# Nanobody swaps against a Chloroflexota nucleotidyl transferase domain

The target is a polymerase nucleotidyl transferase domain-containing protein from unclassified Chloroflexota.

Target sequence: MSQIMLSIILDELRAKVSDLFGEQLESVILYGSHARGDARTDSDIDILIILLYDFDYFQMVNKVSYLTSEISLKYGVVISSAFITKEEFDQLRTPFLINIKQEGILV

Starting nanobody, numbered sequentially: QVQLVESGGGLVQSGDSLRLSCTASGRGFSDLFLGWYRQAPGKRRELVADITPGGRTDYADSVKGRFTISRDNTKDTVYLQMNSLKPEDTAVYYCNAFRESTVQVYWGKGTQVTVSS

Here is the predicted structure of the unmutated complex.
């Protein structure tokens, strides 16, 4: 996948996520192989959605799955979405979150 | 889904010891990153101690040498042994768990620890 195509996909994703979450949305972060620059052609697009307020995990998965499925079908890609609050993202010090803070790219 | 229930809090005197327990329900306890956090009135919640799935531990500077975090994967329980308690340790103590594979964060409701002088 070209960097131009990735940028087009990420721009559309950000716009739809922003419409879906409105004021609840703090930011969207690309992480994983695409953020590191070592993605393979079939690599998932890994997205962390950072929200301002507490949320029901399954409700968030359901809301976003329709959106990501639409984009995935349109561009022939797989999008993996994860969710965390801003407070938790800033406070927790697990290796996973530390890596995202270091290598993640703001979408 | 994981639910966390803390116990062992209470009112003690300076210099006393307490042991907090946090029992997890649900699946995959051995894969969880676990931690204890505390929040005193008017202050932000702060890390006290954490422990990885592999058993590596870390501590806030203010509790090093006095507190010990441990886990028992056969009982799905994480512990905080608190020795030489000080009034400054007074707070609500929260159990935290993080499942890295799904990026899921869990919090307990907390248990009050009050240390009188």
């Amino acid at each position: 996948m070209s960097q131009i195509m990735l940028s087009i996909i990420l721009d559309e994703l950000r716009a739809k996520v922003s419409d879906l979450f409105g004021e609840q949305l703090e930011s969207v972060i690309l992480y994983g192989s695409h953020a590191r620059g070592d993605a393979r052609t079939d690599s998932d697009i890994d997205i962390l959605i950072i929200l301002l307020y507490d949320f029901d995990y399954f409700q968030m998965v359901n809301k976003v799955s329709y959106l990501t499925s639409e984009i995935s079908l349109k561009y022939g890609v797989v999008i993996s979405s994860a969710f965390i609050t801003k407070e938790e993202f800033d406070q927790l010090r697990t290796p996973f979150l530390i890596n995202i803070k270091q290598e993640g790219i703001l979408v | 889904q994981v639910q966390l229930v803390e116990s062992g809090g209470g009112l003690v005197q300076s210099g006393d010891s307490l042991r907090l327990s946090c029992t997890a329900s649900g699946r995959g306890f051995s894969d969880l990153f676990l931690g204890w956090y505390r929040q005193a009135p008017g202050k932000r919640r702060e890390l006290v101690a954490d422990i990885t799935p592999g058993g590596r531990t870390d501590y806030a500077d203010s509790v090093k040498g006095r507190f010990t975090i441990s886990r028992d994967n056969t009982k799905d329980t994480v512990y905080l042994q608190m020795n030489s308690l000080k009034p400054e340790d007074t707070a609500v103590y929260y159990c935290n768990a993080f499942r890295e594979s799904t990026v899921q964060v869990y919090w307990g409701k907390g248990t009050q620890v009050t240390v009188s002088s």

All structures and binding outcomes here are predictions from modeled interfaces, not measurements.

## CDR1 and the hydrophobic face of CDR3

The first mutant combines F33N and V103F. In the starting nanobody, our baseline, Phe33 rests on target Thr94 and Pro95, while Val103 meets target Ala82 and Phe96. Predicted affinity comes out about level, so the baseline stays. Phe103 reaches further, to target Tyr31, Leu48, Leu97 and Ile100, but Asn33 gives up Pro95 and binder Glu100 loses its hydrogen bond to the Phe96 backbone. Gains and losses may cancel.

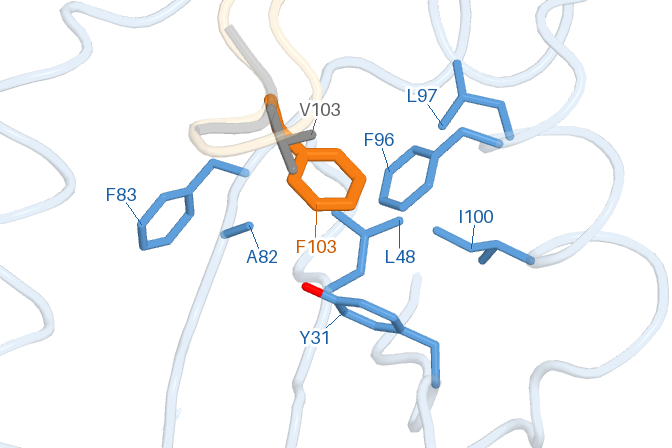
V103F among target Tyr31, Leu48, Ala82, Phe96, Leu97 and Ile100, with the old side chain gray, the new one orange and target residues blue. Each close-up shows one of several predicted models, with close polar atoms joined by dashes; the description keeps to bonds found in a majority of the models.

Next, F33L replaces the ring over Thr94 and Pro95, and Q104L replaces a glutamine lying against target Tyr57. Following these swaps, the complex shows severely impaired predicted binding. Leu33 keeps only Thr94, and Leu104 still meets Tyr57. So small a change in contacts doesn't explain the drop.

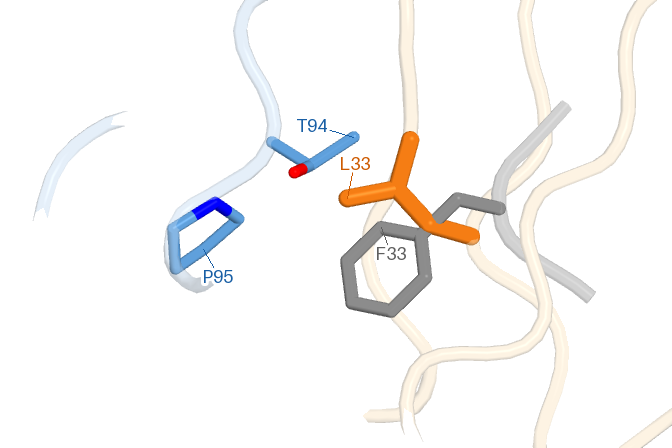
F33L beside target Thr94 and Pro95.

F33M changes the same ring, paired with V105T at a valine touching target Ile84, Glu88 and Leu92. Modeled affinity decreases relative to the baseline. Met33 holds both original contacts, while Thr105 hydrogen-bonds to Glu88 but lets go of Ile84, and Glu100's backbone bond disappears. A new hydrogen bond may be poor payment for hydrophobic contact here.

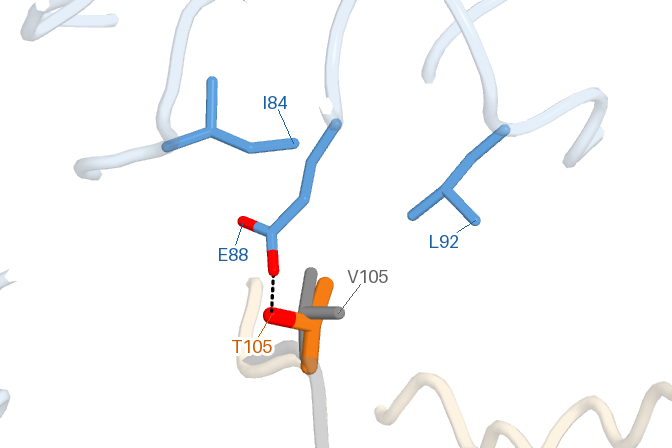
V105T with target Ile84, Glu88 and Leu92.

## Around target Arg93 and Leu97

D58G removes a CDR2 aspartate salt-bridged to target Arg93, and T102N changes a threonine that only grazes Tyr57. Against this target, the pair is predicted to be unfavorable. Asn102 is just as peripheral, whereas Gly58 has no lasting contact, making the lost charge pair the likelier cause.

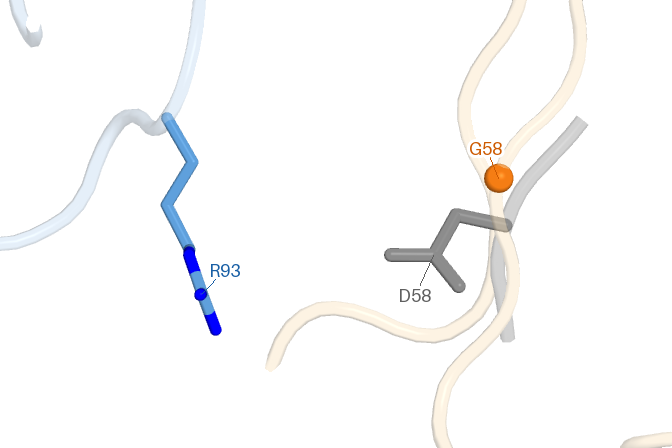
D58G near target Arg93.

D50W replaces an aspartate at the fringe of Arg93, while F98Y alters the CDR3 ring lying against target Thr94, Phe96 and Leu97. The variant shows much poorer predicted binding, with no reliable placement on the target. Tryptophan may be too bulky, or tyrosine's hydroxyl may be unwelcome on a largely nonpolar patch.

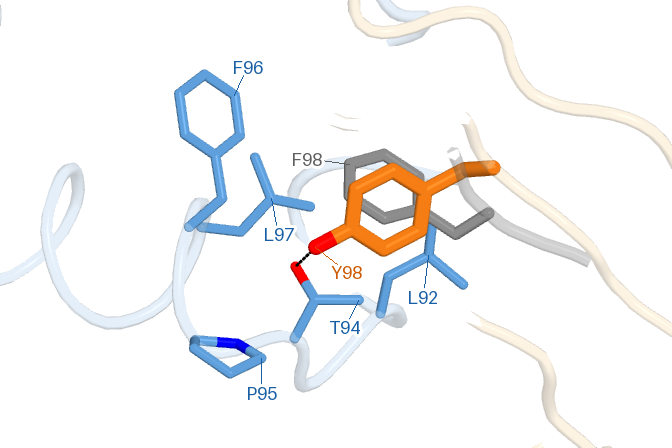
F98Y by target Leu92, Thr94, Pro95, Phe96 and Leu97.

## Along CDR3

T102Y and V103F put rings where threonine skims Tyr57 and valine contacts Ala82 and Phe96. The double swap badly compromises modeled affinity, and the binding geometry becomes uncertain. Phe103 was tolerated alongside Asn33, so suspicion falls on Tyr102, or on crowding between neighboring rings.

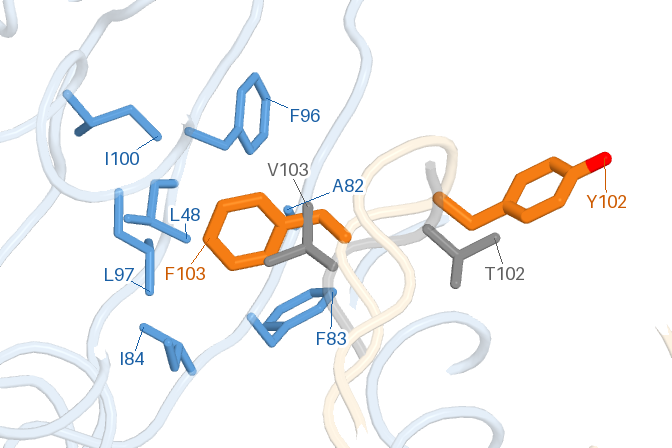
V103F and T102Y, with target Leu48, Ala82, Ile84, Phe96 and Leu97.

F33I changes the residue covering Thr94 and Pro95, and V103T the one facing Ala82 and Phe96. The result is a large predicted affinity loss, without a dependable model of the complex. Threonine is nearly valine's shape, so its hydroxyl may be a liability among hydrophobic neighbors, though Ile33 could also be responsible.

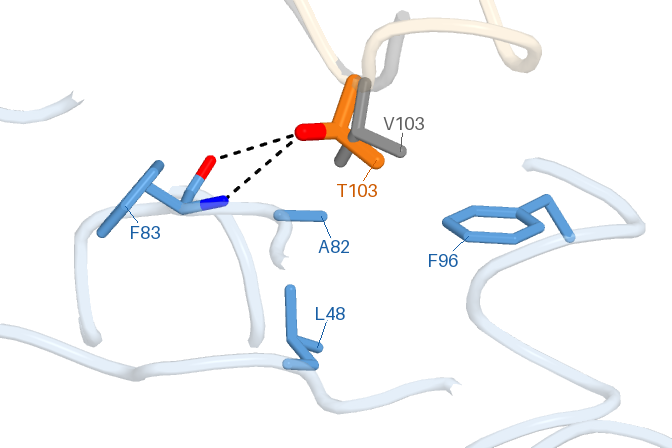
V103T facing target Leu48, Ala82, Phe83 and Phe96.

E100M replaces the glutamate that leans on Phe96 and hydrogen-bonds to its backbone, while Q104V replaces the Tyr57 contact. After these swaps, computed binding is greatly impaired and the nanobody has no clear docking position. Methionine cannot make a comparable hydrogen bond, and a beta-branched valine might alter the loop's shape.

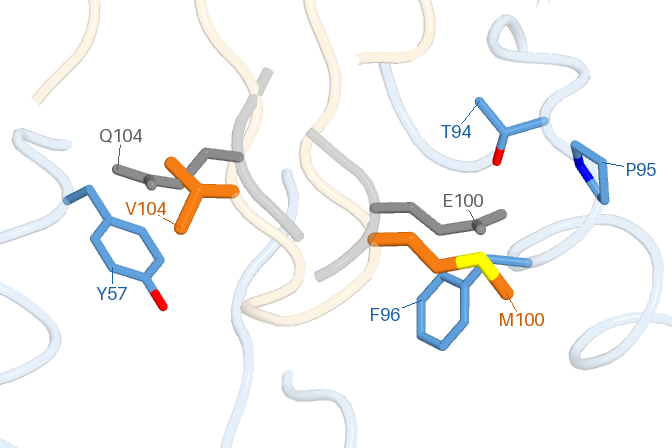
E100M and Q104V with target Tyr57, Thr94, Pro95 and Phe96.

F98L and Q104A shrink the side chains touching Thr94, Phe96 and Leu97 on one side and Tyr57 on the other. Predicted affinity falls far below the baseline. Leu98 retains only Leu97, Ala104 makes no consistent contact, and Glu100's backbone bond goes. The shorter side chains probably leave too much surface uncovered.

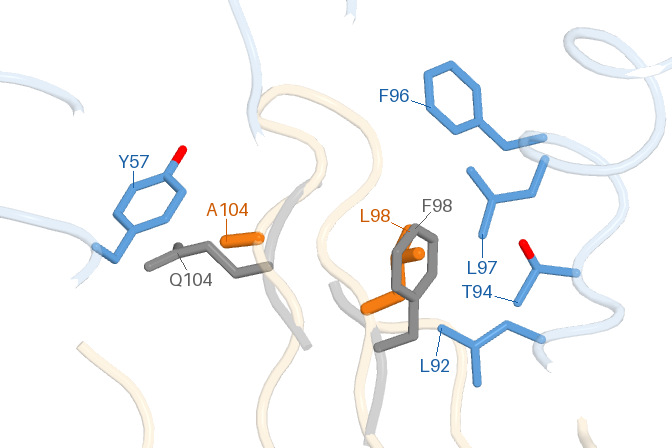
F98L and Q104A with target Tyr57, Leu92, Thr94, Phe96 and Leu97.

E100M returns with V103E, changing two residues that meet Phe96, the second also touching Ala82. The combination is strongly unfavorable in the predictions, and no trustworthy arrangement emerges. Burying glutamate in a hydrophobic patch should be costly, although Met100 may contribute too.

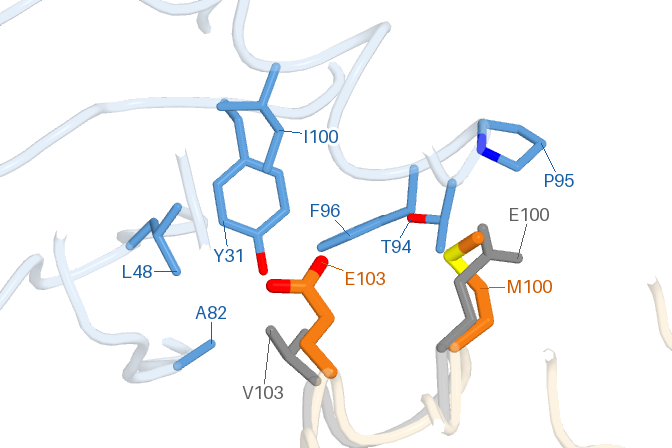
V103E and E100M, laid onto the earlier design's pose, near target Leu48, Ala82, Pro95 and Phe96.

Q104V and V105K replace the neighbors contacting Tyr57 and the Ile84, Glu88 and Leu92 surface, respectively. This variant shows far poorer modeled binding, and its position on the target is unresolved. Lysine could in principle pair with Glu88, but it would also bring charge close to Ile84 and Leu92. Val104 remains a suspect as well.

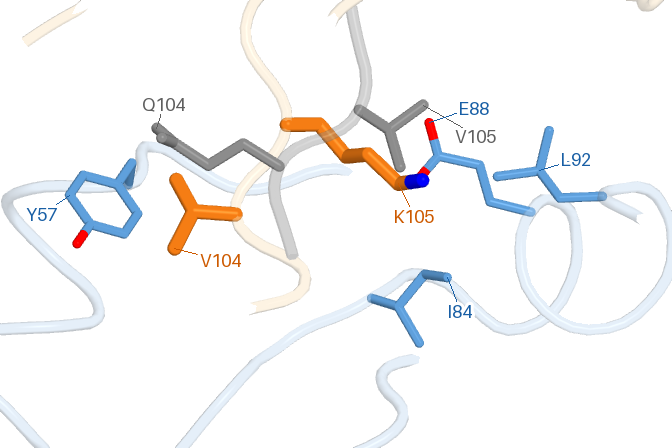
V105K and Q104V with target Tyr57, Ile84, Glu88 and Leu92.

## CDR2, CDR1 and the CDR3 tip

D58W swaps out Arg93's salt-bridge partner, and Q104V again changes the residue beside Tyr57. The pair sharply compromises predicted affinity, leaving no credible docked structure. Tryptophan can stack against arginine but cannot balance its charge. Val104 has now appeared in several steep losses, so the blame can't be assigned to Trp58 alone.

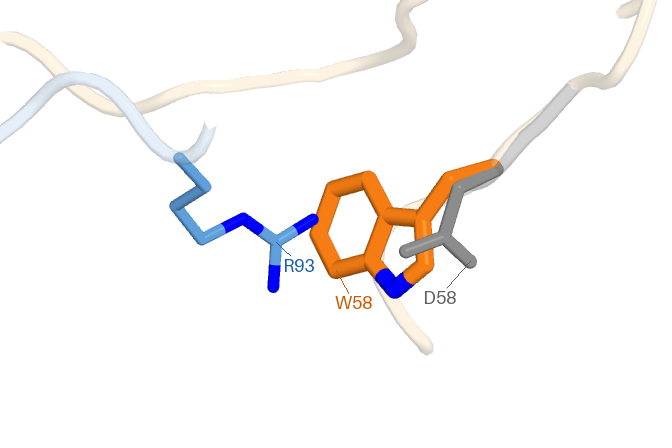
D58W, laid onto the earlier design's pose, beside target Arg93.

F33D replaces the ring on Thr94 and Pro95, and T102P the threonine brushing Tyr57. This gives a predicted affinity gain, and the mutant becomes the baseline. Asp33 keeps Thr94, binder Thr52 picks up Pro95, and binder Trp107 gains Leu92, although Glu100's backbone bond is lost. Pro102 still hardly reaches Tyr57. Proline might steady the loop, or Asp33 might suit the charge of nearby Arg93, but the contacts establish neither.

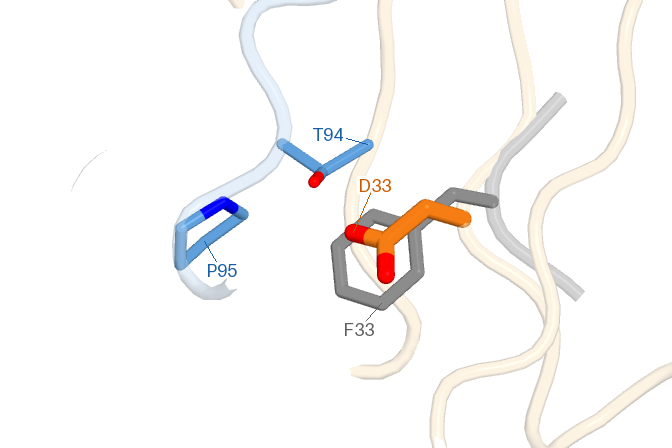
F33D beside target Thr94 and Pro95.

On that background, D50G removes the aspartate marginally touching Arg93, and V103L lengthens the side chain facing Ala82 and Phe96. Following these swaps, the complex shows improved predicted binding, and both are carried forward into the baseline. Leu103 adds target Ile84, while Gly50 has no stable contact.

The surroundings shift too. Binder Tyr37 hydrogen-bonds to the Arg93 backbone, Phe98 reaches Leu92, and Trp107 meets target Gln91. Binder Arg45 loses its backbone hydrogen bond to Gln91, and Gln104 eases away from Tyr57. Leucine plausibly fills the hydrophobic patch better, and glycine may make room for closer seating, but their effects can't be separated.

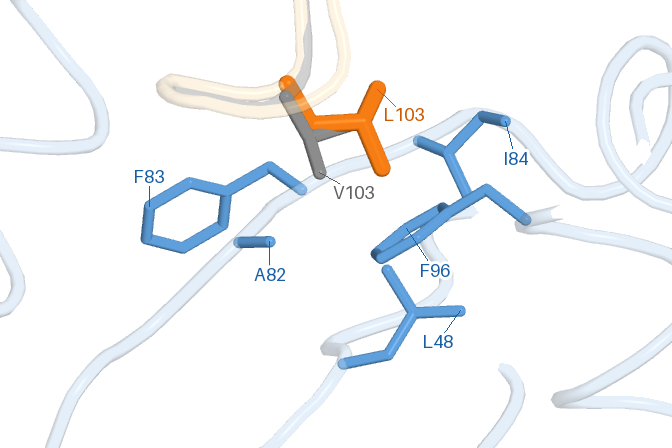
V103L with target Leu48, Ala82, Phe83, Ile84 and Phe96.

## CDR3 from Tyr57 to Leu92

P102M and L103G replace the proline, which now sits against Tyr57, and the leucine spanning Ala82, Ile84 and Phe96. Computed affinity drops steeply from the new baseline, with no well-defined complex. Glycine strips away a hydrophobic side chain, and both swaps probably loosen the loop.

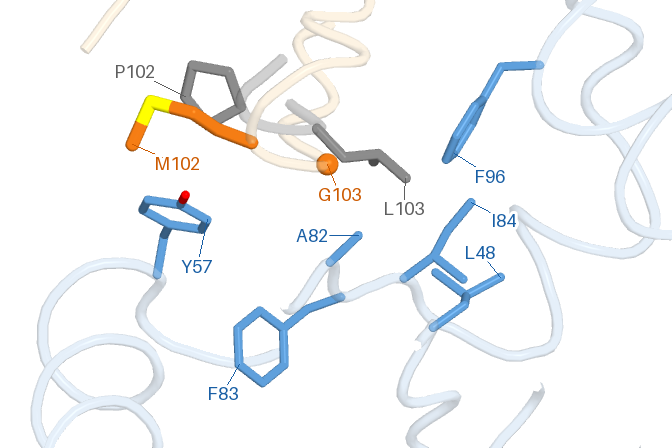
L103G and P102M with target Tyr57, Ala82, Ile84 and Phe96.

F98W enlarges the ring contacting Leu92, Thr94, Phe96 and Leu97, while V105Y enlarges a valine now touching Glu88 and Leu92. The predicted effect is highly unfavorable, and the model cannot place the binder with confidence. Both positions already border Leu92, so the larger rings may simply not fit.

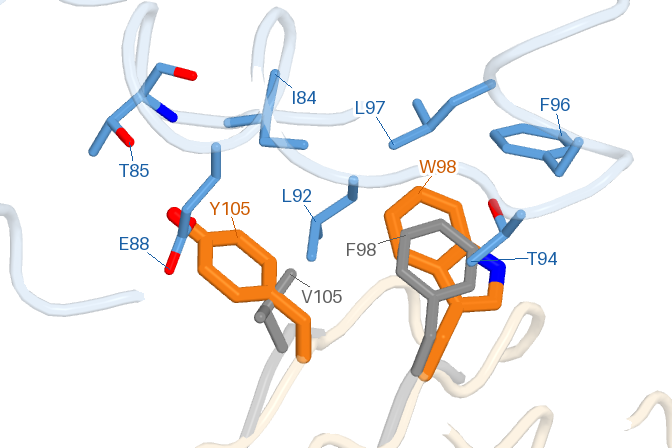
F98W and V105Y, laid onto the earlier design's pose, near target Ile84, Glu88, Leu92, Phe96 and Leu97.

E100V replaces the glutamate resting on Phe96, and Q104L a glutamine now only skimming Tyr57. The variant shows much poorer predicted binding. Val100 leaves Phe96 and just grazes Tyr57, while Leu104 has no persistent partner. That suggests the loop sits differently, so these polar residues may help position it.

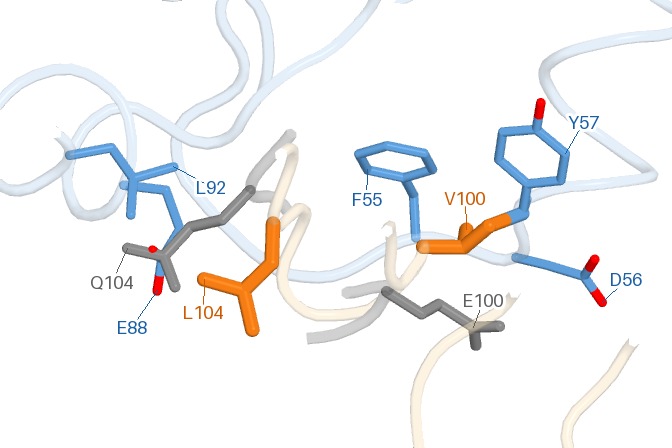
E100V and Q104L, with the old binder laid onto the new pose, near target Phe55, Asp56, Tyr57, Glu88 and Leu92.

L103F and V105I add bulk at the leucine facing Ala82, Ile84 and Phe96 and the valine facing Glu88 and Leu92. These swaps heavily compromise modeled affinity, and no convincing binding mode appears. Phe103 was accommodated with Val105 in the first mutant, so enlarging both positions on this background may overfill the space.

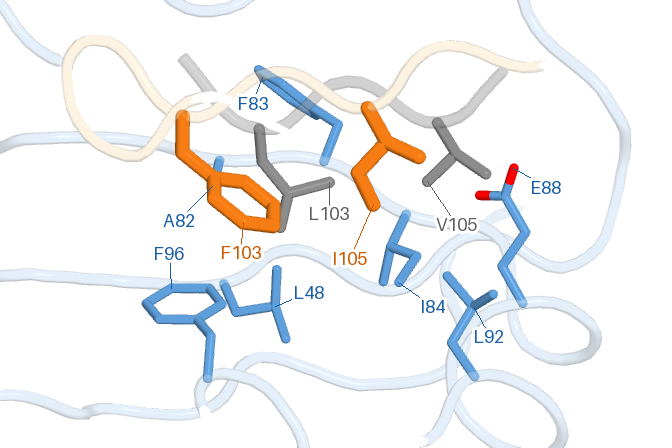
L103F and V105I with target Ala82, Ile84, Glu88, Leu92 and Phe96.

D58E lengthens the acid paired with Arg93, and P102M replaces the proline against Tyr57. The outcome is a large predicted loss of affinity, with the binder's orientation left in doubt. The charge is preserved, so either the salt bridge depends on side-chain length or the loop misses its proline.

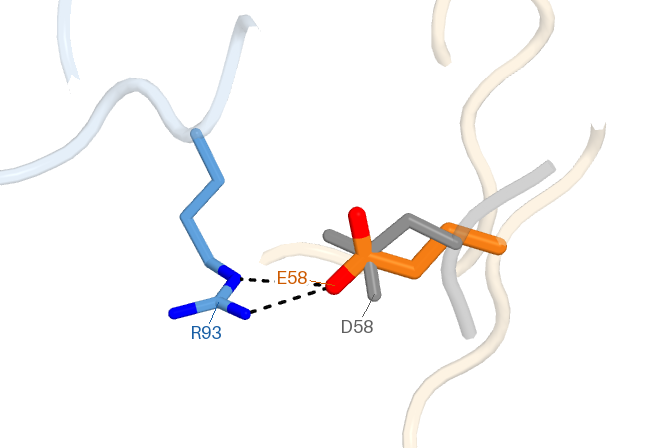
D58E beside target Arg93.

## What this target wants

The best design carries F33D, D50G, T102P and V103L. It has a confidently modeled interface and is predicted to bind far better than the starting nanobody.

Final sequence: QVQLVESGGGLVQSGDSLRLSCTASGRGFSDLDLGWYRQAPGKRRELVAGITPGGRTDYADSVKGRFTISRDNTKDTVYLQMNSLKPEDTAVYYCNAFRESPLQVYWGKGTQVTVSS

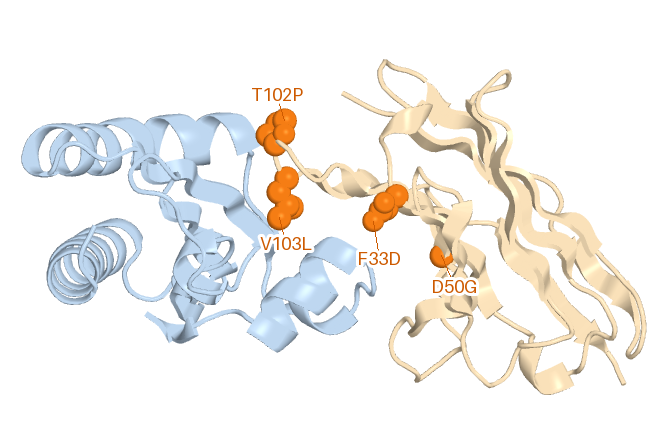
The final complex, with the target pale blue, the binder pale orange and side chains that differ from the start as orange spheres.

Since every mutant changes two residues, preferences at single positions are inferences. The predictions favor a fitted hydrophobic CDR3: Phe98 across target Leu92, Thr94, Phe96 and Leu97, Leu103 against Ala82, Ile84 and Phe96, and a compact Val105 beside Glu88 and Leu92. They also favor Pro102 by Tyr57, and retaining polar Glu100 and Gln104.

Around that core, the preferred arrangement has binder Asp58 paired with target Arg93, Asp33 by Thr94, Thr52 on Pro95 and glycine at 50. The untested framework residues also carry contacts, with Tyr37, Arg45, Leu47 and Trp107 covering target Gln91 to Arg93, and Trp107 hydrogen-bonding to Glu88.

The predictions argue against polar residues or glycine at 103, resizing Phe98, adding bulk or polarity at 105, hydrophobic swaps at 100 and 104, and disturbing the Asp58 salt bridge.